Substitutions in a nanobody against a bacterial Fe2OG dioxygenase domain

A tyrosine on a strand near the target's N terminus is the landmark of this site, with a lysine further along the strand and a helical glutamate and leucine nearby. The target is a bacterial Fe2OG dioxygenase domain-containing protein, and the binder is a 113-residue nanobody. All structures and binding effects are computed, not measured.

Target sequence: MQTPAIYLKPDFLPASDELFKRLKKEVIWDERMRARKTASFGVAYDYSQISYAETEMPEFLQVICKDIENELGFLPNNCLLNFYLDGHSSMGFHSDSTDELAEGSGVAIVSLGSLRHIAYRSKEDKNQEYFYPLPAGGLLYMSASIQEEWLHAIPKEPGAGERISLTFRKIVKKA

Starting nanobody: QVQLQESGGGLVQAGGSLRLSCAASGNIRRLALMGWYRQAPGKEREFVAAISRSGSTNYADSVKGRFTISRDNAKNTVYLQMNSLKPEDTAVYYCASGAYTYWGQGTQVTVSS

Structure prediction before any mutation:
Amino acid sequence: MQTPAIYLKPDFLPASDELFKRLKKEVIWDERMRARKTASFGVAYDYSQISYAETEMPEFLQVICKDIENELGFLPNNCLLNFYLDGHSSMGFHSDSTDELAEGSGVAIVSLGSLRHIAYRSKEDKNQEYFYPLPAGGLLYMSASIQEEWLHAIPKEPGAGERISLTFRKIVKKA
Amino acid sequence: QVQLQESGGGLVQAGGSLRLSCAASGNIRRLALMGWYRQAPGKEREFVAAISRSGSTNYADSVKGRFTISRDNAKNTVYLQMNSLKPEDTAVYYCASGAYTYWGQGTQVTVSS
């Protein structure tokens, strides 16, 4: 195993600072997780044993969904927000479930605010780790197949400021 | 829903060049992000290069400066220009689309020393 199969576009969302300020002020954050605050928009989605009910996707997120479709070829219908208050706020190593993802899609992450890094660790060789920057306005895509071979995390990063991630998925509900 | 056909592989001496092509057909909406992967004998498949519909590109560190990915949207075709080839570039090269969901059958590239 050499490297995780990702796609990075660091200049994806211009004027990301205004969106960051808006979301920080306007979102009603769920505080049930200790490490970070969350919110969800769009089709209902369960994450980390927390259920998020269906909520209307705001127009400004719908615009980003269309930009993601242009770049990646799938139109997201869910956005899970994570608000990291500082560098001690983190997301531990895990893999996402792919059971509810539409065929031909994966996970698209748009970052706002402070620079952080995403870490990938091989499930087969835990000494194989890779780190990638998540700058403000940047897009990171990871395919569904990554979840089989890699764990990923947002490690603690002393000195980092506030960050909001916008994690976009195309969810297909089971009938 | 998408069919991908690679071509342009072959045998080449170290220092040489090859240009791979990937012709796509079927559900063209799935052709936004396209890329190349390769698999050497006894190794797992690894990322080589990607290009989005807007023309933004990504390269593996091992090929930066030597390989160039490009696309012709009118022909639904993606290219990989491979220069300064090394024996370690020997692999089957696969085209991928649909956010890396659909894959071609691969084309062999062999670089002799």
């Amino acid at each position: 195993m050499q490297t995780p199969a990702i796609y990075l576009k660091p200049d994806f969302l211009p004027a990301s600072d205004e969106l960051f300020k808006r979301l920080k002020k306007e979102v009603i954050w769920d505080e049930r997780m200790r490490a970070r605050k969350t919110a969800s928009f769009g089709v209902a989605y369960d994450y980390s044993q927390i259920s998020y009910a269906e909520t209307e996707m705001p127009e400004f997120l719908q615009v980003i969904c269309k930009d993601i479709e242009n770049e990646l070829g799938f139109l997201p219908n869910n956005c899970l927000l994570n608000f990291y208050l500082d560098g001690h706020s983190s997301m531990g190593f895990h893999s996402d479930s792919t059971d509810e993802l539409a065929e031909g899609s994966g996970v698209a992450i748009v970052s706002l605010g402070s620079l952080r890094h995403i870490a990938y660790r091989s499930k087969e060789d835990k000494n194989q780790e890779y780190f990638y920057p998540l700058p403000a306005g940047g897009l990171l895509y990871m395919s569904a197949s990554i979840q089989e071979e890699w764990l990923h995390a947002i490690p603690k990063e002393p000195g980092a400021g506030e960050r909001i991630s916008l994690t976009f998925r195309k969810i297909v509900k089971k009938a | 829903q998408v069919q991908l056909q690679e071509s342009g592989g072959g045998l080449v001496q170290a220092g040489g060049s090859l240009r791979l092509s990937c012709a796509a057909s079927g559900n063209i909406r799935r052709l936004a992000l396209m890329g190349w992967y390769r698999q050497a004998p006894g190794k797992e498949r690894e990322f080589v290069a990607a290009i989005s519909r807007s023309g933004s590109t990504n390269y593996a560190d091992s090929v930066k400066g030597r390989f160039t990915i490009s696309r012709d949207n009118a022909k639904n075709t993606v290219y990989l220009q491979m220069n300064s080839l090394k024996p370690e570039d020997t692999a089957v090269y696969y085209c991928a689309s649909g956010a890396y969901t659909y894959w071609g059958q691969g084309t062999q590239v062999t670089v002799s020393s």

Numbering is sequential along each chain and follows no antibody scheme. Initially, binder L33, S52 and N58 surround that tyrosine, target Y7.

Round 1. With L33M, the binder is predicted to grip the target less well than the starting design does. In CDR1, L33 rests against target Y7, L72 and Y141, whereas the methionine variant has no reliable pose. A branched leucine may fit this hydrophobic cluster better than a flexible, unbranched chain.

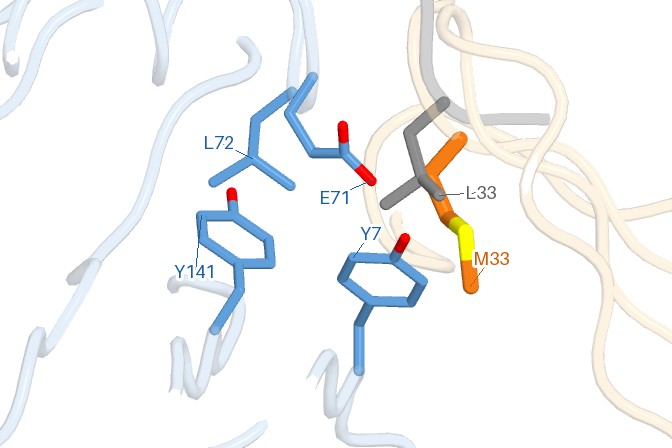
L33M beside target Y7, L72 and Y141, with the old side chain gray, the new one orange and target residues blue. These views use one predicted model apiece and draw its polar contacts as dashes; a bond that most other predictions lack is treated as absent in the text.

Round 2. Y100A is expected to weaken the complex. The CDR3 tyrosine lies against target S143, and without its ring the binder cannot be placed with confidence. The ring may help to seat CDR3 in the loop's present arrangement.

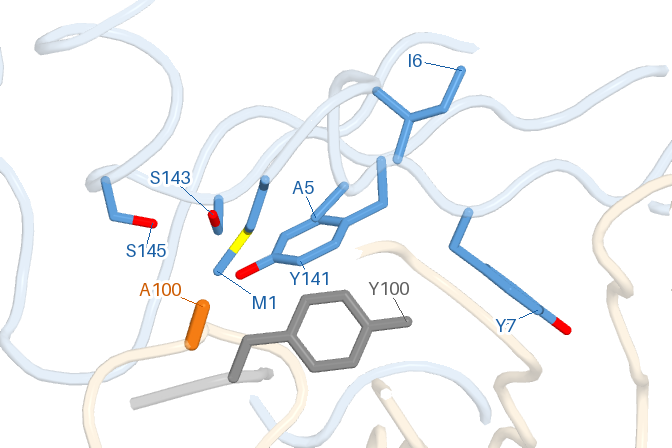
Y100A with target A5, Y141 and S143.

Round 3. Predicted binding strength for the S52R variant is lower than for the working design. In CDR2, S52 fits against target Y7 and E71 and hydrogen-bonds to both. Arginine could in principle pair with the glutamate, but no dependable pose emerges, suggesting too little room.

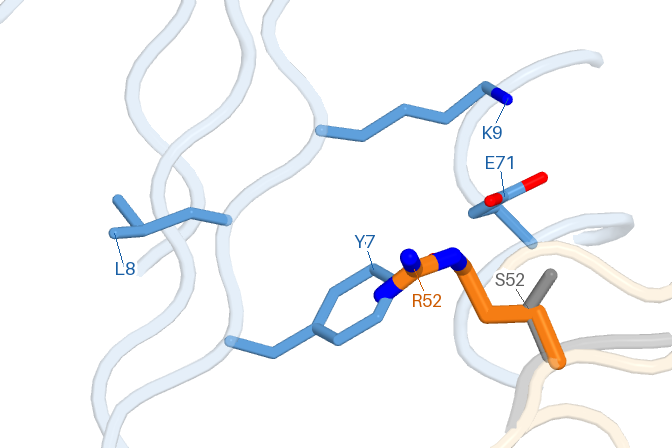
S52R, laid onto the earlier design's pose, near target Y7 and E71.

Round 4. The N58M variant is predicted to bind more avidly than the working design. In CDR2, N58 touches target Y7 and hydrogen-bonds to the L8 backbone. Methionine gives up that bond but lies against both residues, and the added nonpolar contact plausibly compensates. Binder F47 gains a backbone hydrogen bond to target T3, and binder R53 gains contact with N70 and a backbone bond with E71, while binder S52 loses its bond to Y7. N58M is carried forward.

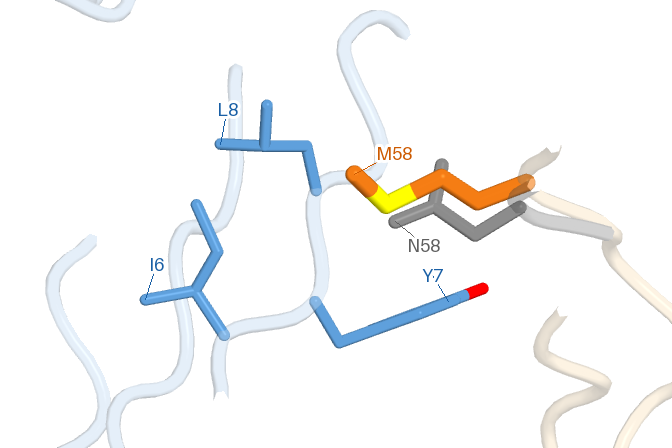
N58M beside target Y7 and L8.

Round 5. With S56Y, the modelled grip on the target loosens. In CDR2, S56 touches and hydrogen-bonds to target K9. Tyrosine spreads across target Y7, K9 and P10 and bonds to the L8 backbone instead. However, binder L33 loses contact with Y141, S52 with Y7, and R53 its backbone bond with E71. The ring apparently wins its contacts at its neighbours' expense.

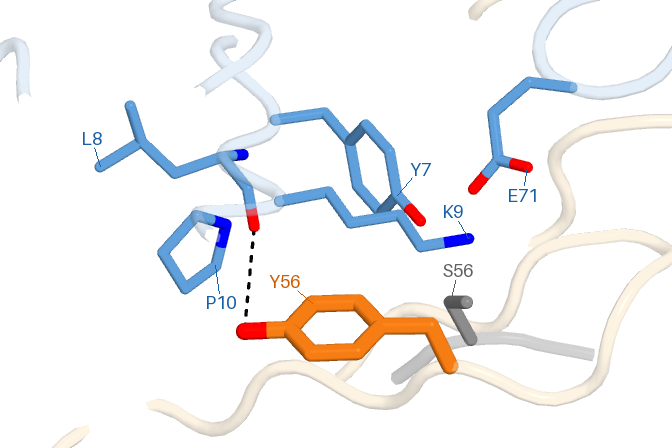
S56Y with target Y7, L8, K9 and P10.

Round 6. A32I/S52N is expected to weaken the complex greatly. Binder A32, in CDR1, sits against target L72, and binder S52 bonds to E71. Enlarging both leaves no trustworthy pose. Crowding is plausible, but the two effects cannot be separated.

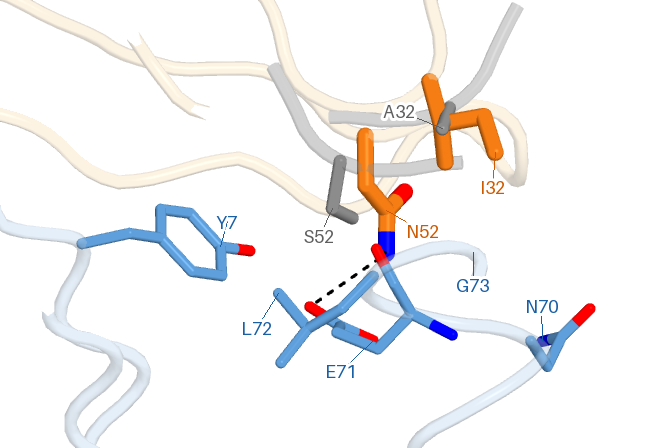
A32I/S52N near target Y7, E71 and L72.

Round 7. Computed binding strength for the S52F variant is far below that of the working design. Phenylalanine puts a bulky ring where serine fits against target Y7 and E71, removing the hydroxyl that bonds to E71, and the pose becomes uncertain. Like rounds 3 and 6, this suggests a need for a very small residue.

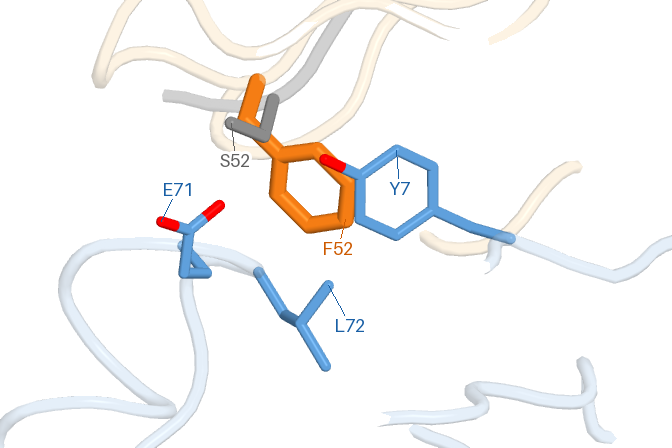
S52F, laid onto the earlier design's pose, near target Y7, E71 and L72.

Round 8. The G98I variant is predicted to bind much less avidly than the working design. G98, in CDR3, only grazes target G104, and the isoleucine variant has no settled pose. So faint a contact does not explain the loss, though the loop may need glycine's small size or backbone freedom.

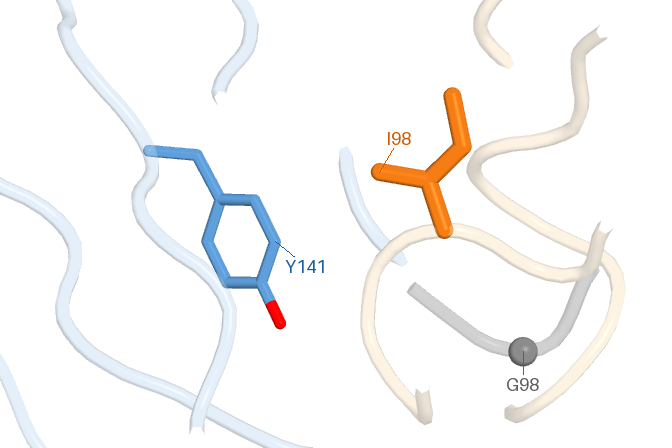
G98I, laid onto the earlier design's pose, near target Y141.

Round 9. With M58S, the binder is predicted to grip far less well. Binder M58 covers target Y7 and L8, whereas serine yields no convincing pose. Since methionine also outperforms asparagine, this position seems to reward nonpolar reach along the strand.

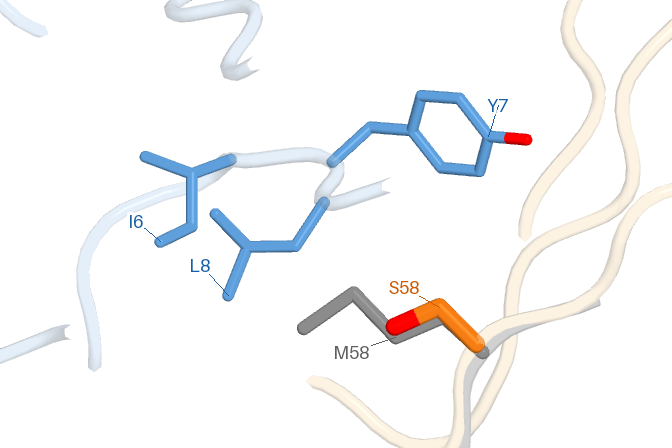
M58S beside target I6, Y7 and L8.

Round 10. R30L is expected to strengthen the complex. R30, in CDR1, initially bonded to the backbone of target E103 but now has no lasting contact, and leucine merely brushes target G104. Binder R53 gains a hydrogen bond to the N70 backbone and S56 one to Y7, while R53 loses its backbone bond with E71 and S52 its contact with Y7. These mixed changes do not clearly explain the gain. R30L is retained.

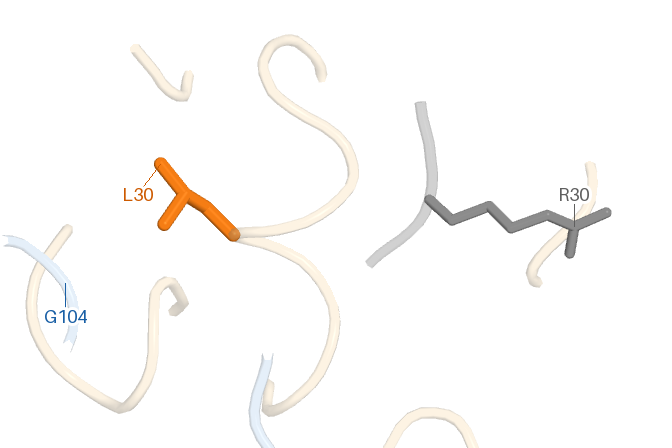
R30L near target G104, with the old binder laid onto the new pose.

Round 11. Predicted binding strength for the R29Y/S56L variant is much lower than for the working design. Binder R29, in CDR1, only skims target E69 and G73, while binder S56 bonds to Y7 and touches K9. The variant cannot be positioned reliably. Losing the serine hydroxyl may matter, but neither substitution is tested alone.

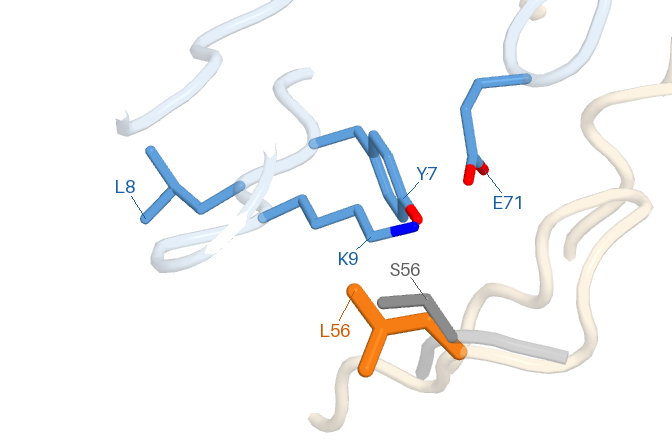
S56L near target Y7, K9 and E71.

Round 12. The S54T/A99M variant is expected to bind more avidly than the working design. In CDR2, threonine keeps serine's hydrogen bond to target E71 and adds close contact with N70 and E71. In CDR3, methionine lacks alanine's backbone bond to target Y141 but still touches that ring and reaches L72. Binder L33 loses contact with L72, T101 with G104, and Y102 its bond to E103. Added packing may outweigh these losses, though neither substitution can be credited alone. Both are kept.

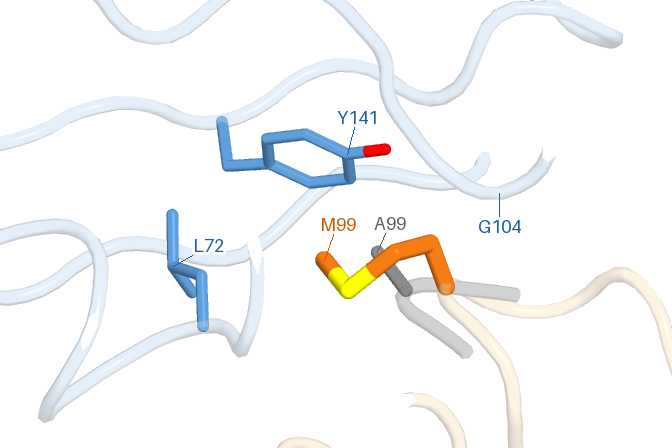
A99M with target L72, G104 and Y141.

Round 13. With S56D, the modelled grip is much poorer. Aspartate forms a salt bridge with target K9, but loses serine's bond to Y7 and brings negative charge close to target E71. Binder A50 also loses contact with Y7, and T54 its packing against E71. Repulsion and disturbed packing probably outweigh the new ion pair.

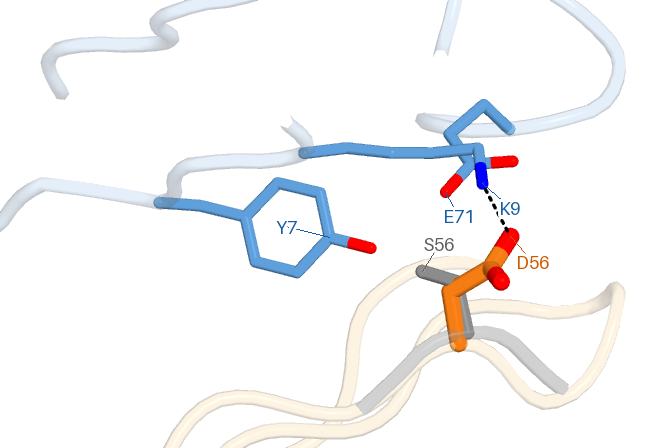
S56D with target Y7, K9 and E71.

Round 14. R53T is expected to weaken the complex markedly. In CDR2, R53 makes only light contact with target E69, N70, E71 and G73, while threonine hydrogen-bonds to the N70 backbone. These contacts do not account for the loss. One possibility is that arginine's charge complements the acidic helix.

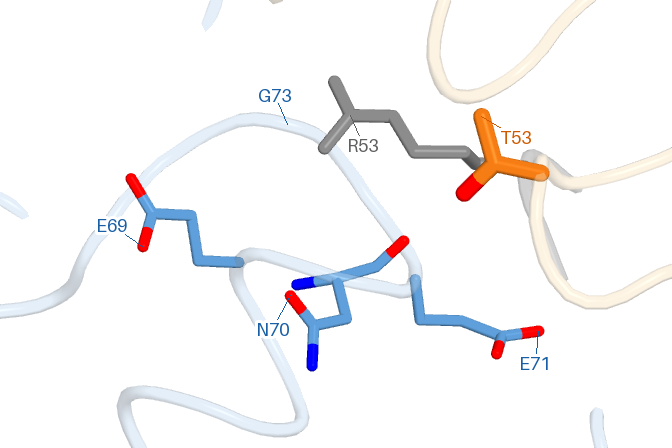
R53T beside target E69, N70, E71 and G73.

Round 15. Computed binding strength for the Y100A variant is far higher than for the working design. The CDR3 tyrosine now lies against target A5. Alanine only brushes target M1, A5 and S145, but binder M99 gains contact with A5, I6 and Y7. Removing the ring seemingly lets the methionine reach the strand. This could explain the contrast with round 2, when position 99 was alanine, although other positions have changed too. Y100A is kept.

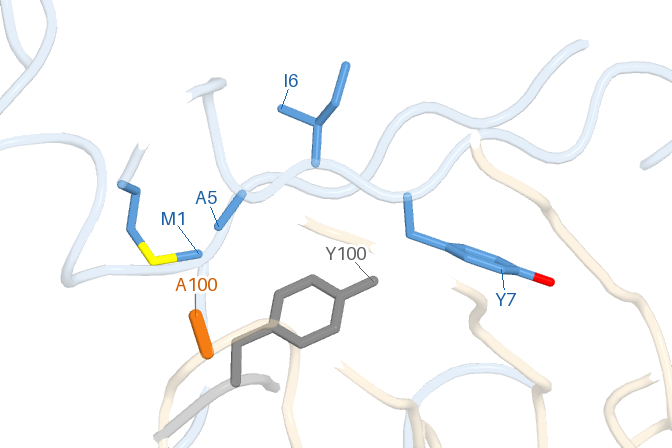
Y100A with target M1, A5, I6 and Y7.

The best design overall carries R30L/S54T/N58M/A99M/Y100A. It is predicted to bind far better than the starting nanobody, with a confidently modelled interface.

Final nanobody: QVQLQESGGGLVQAGGSLRLSCAASGNIRLLALMGWYRQAPGKEREFVAAISRTGSTMYADSVKGRFTISRDNAKNTVYLQMNSLKPEDTAVYYCASGMATYWGQGTQVTVSS

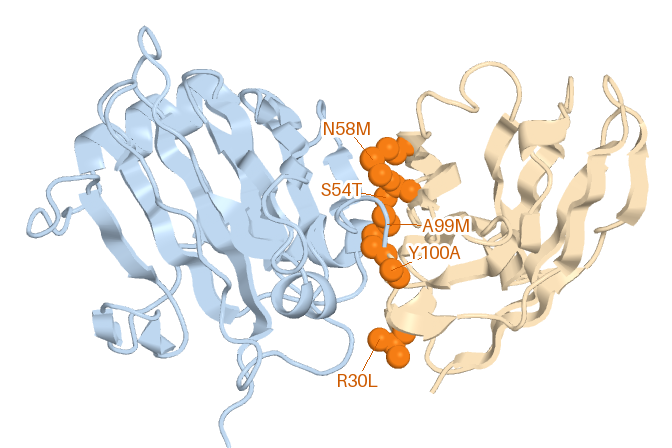
The final complex, with the target pale blue, the binder pale orange and side chains that differ from the start as orange spheres.

The predictions favor nonpolar coverage of target Y7 and its surroundings: binder L33 against Y7 and Y141, M58 against Y7 and L8, and M99 against A5, I6, Y7 and Y141. Alanine is preferred at binder position 100 in this final setting, though not in the starting one. Small hydroxyl side chains suit the polar edge, with binder S52 and T54 bonding to target E71, and S56 to Y7 and K9. Binder R53 lies along the helix at target E69 and N70, and binder L30 meets G104. Framework residues Y37, E44, R45, E46 and W103 contact target M1 or Q2, but remain untested.

The predictions disfavor larger side chains at binder positions 52 and 56, negative charge at 56 near target E71, short polar residues at 58, and the substitutions L33M, R53T and G98I. A new contact or salt bridge appears to offer little if it disturbs the neighbouring fit around target Y7 and E71.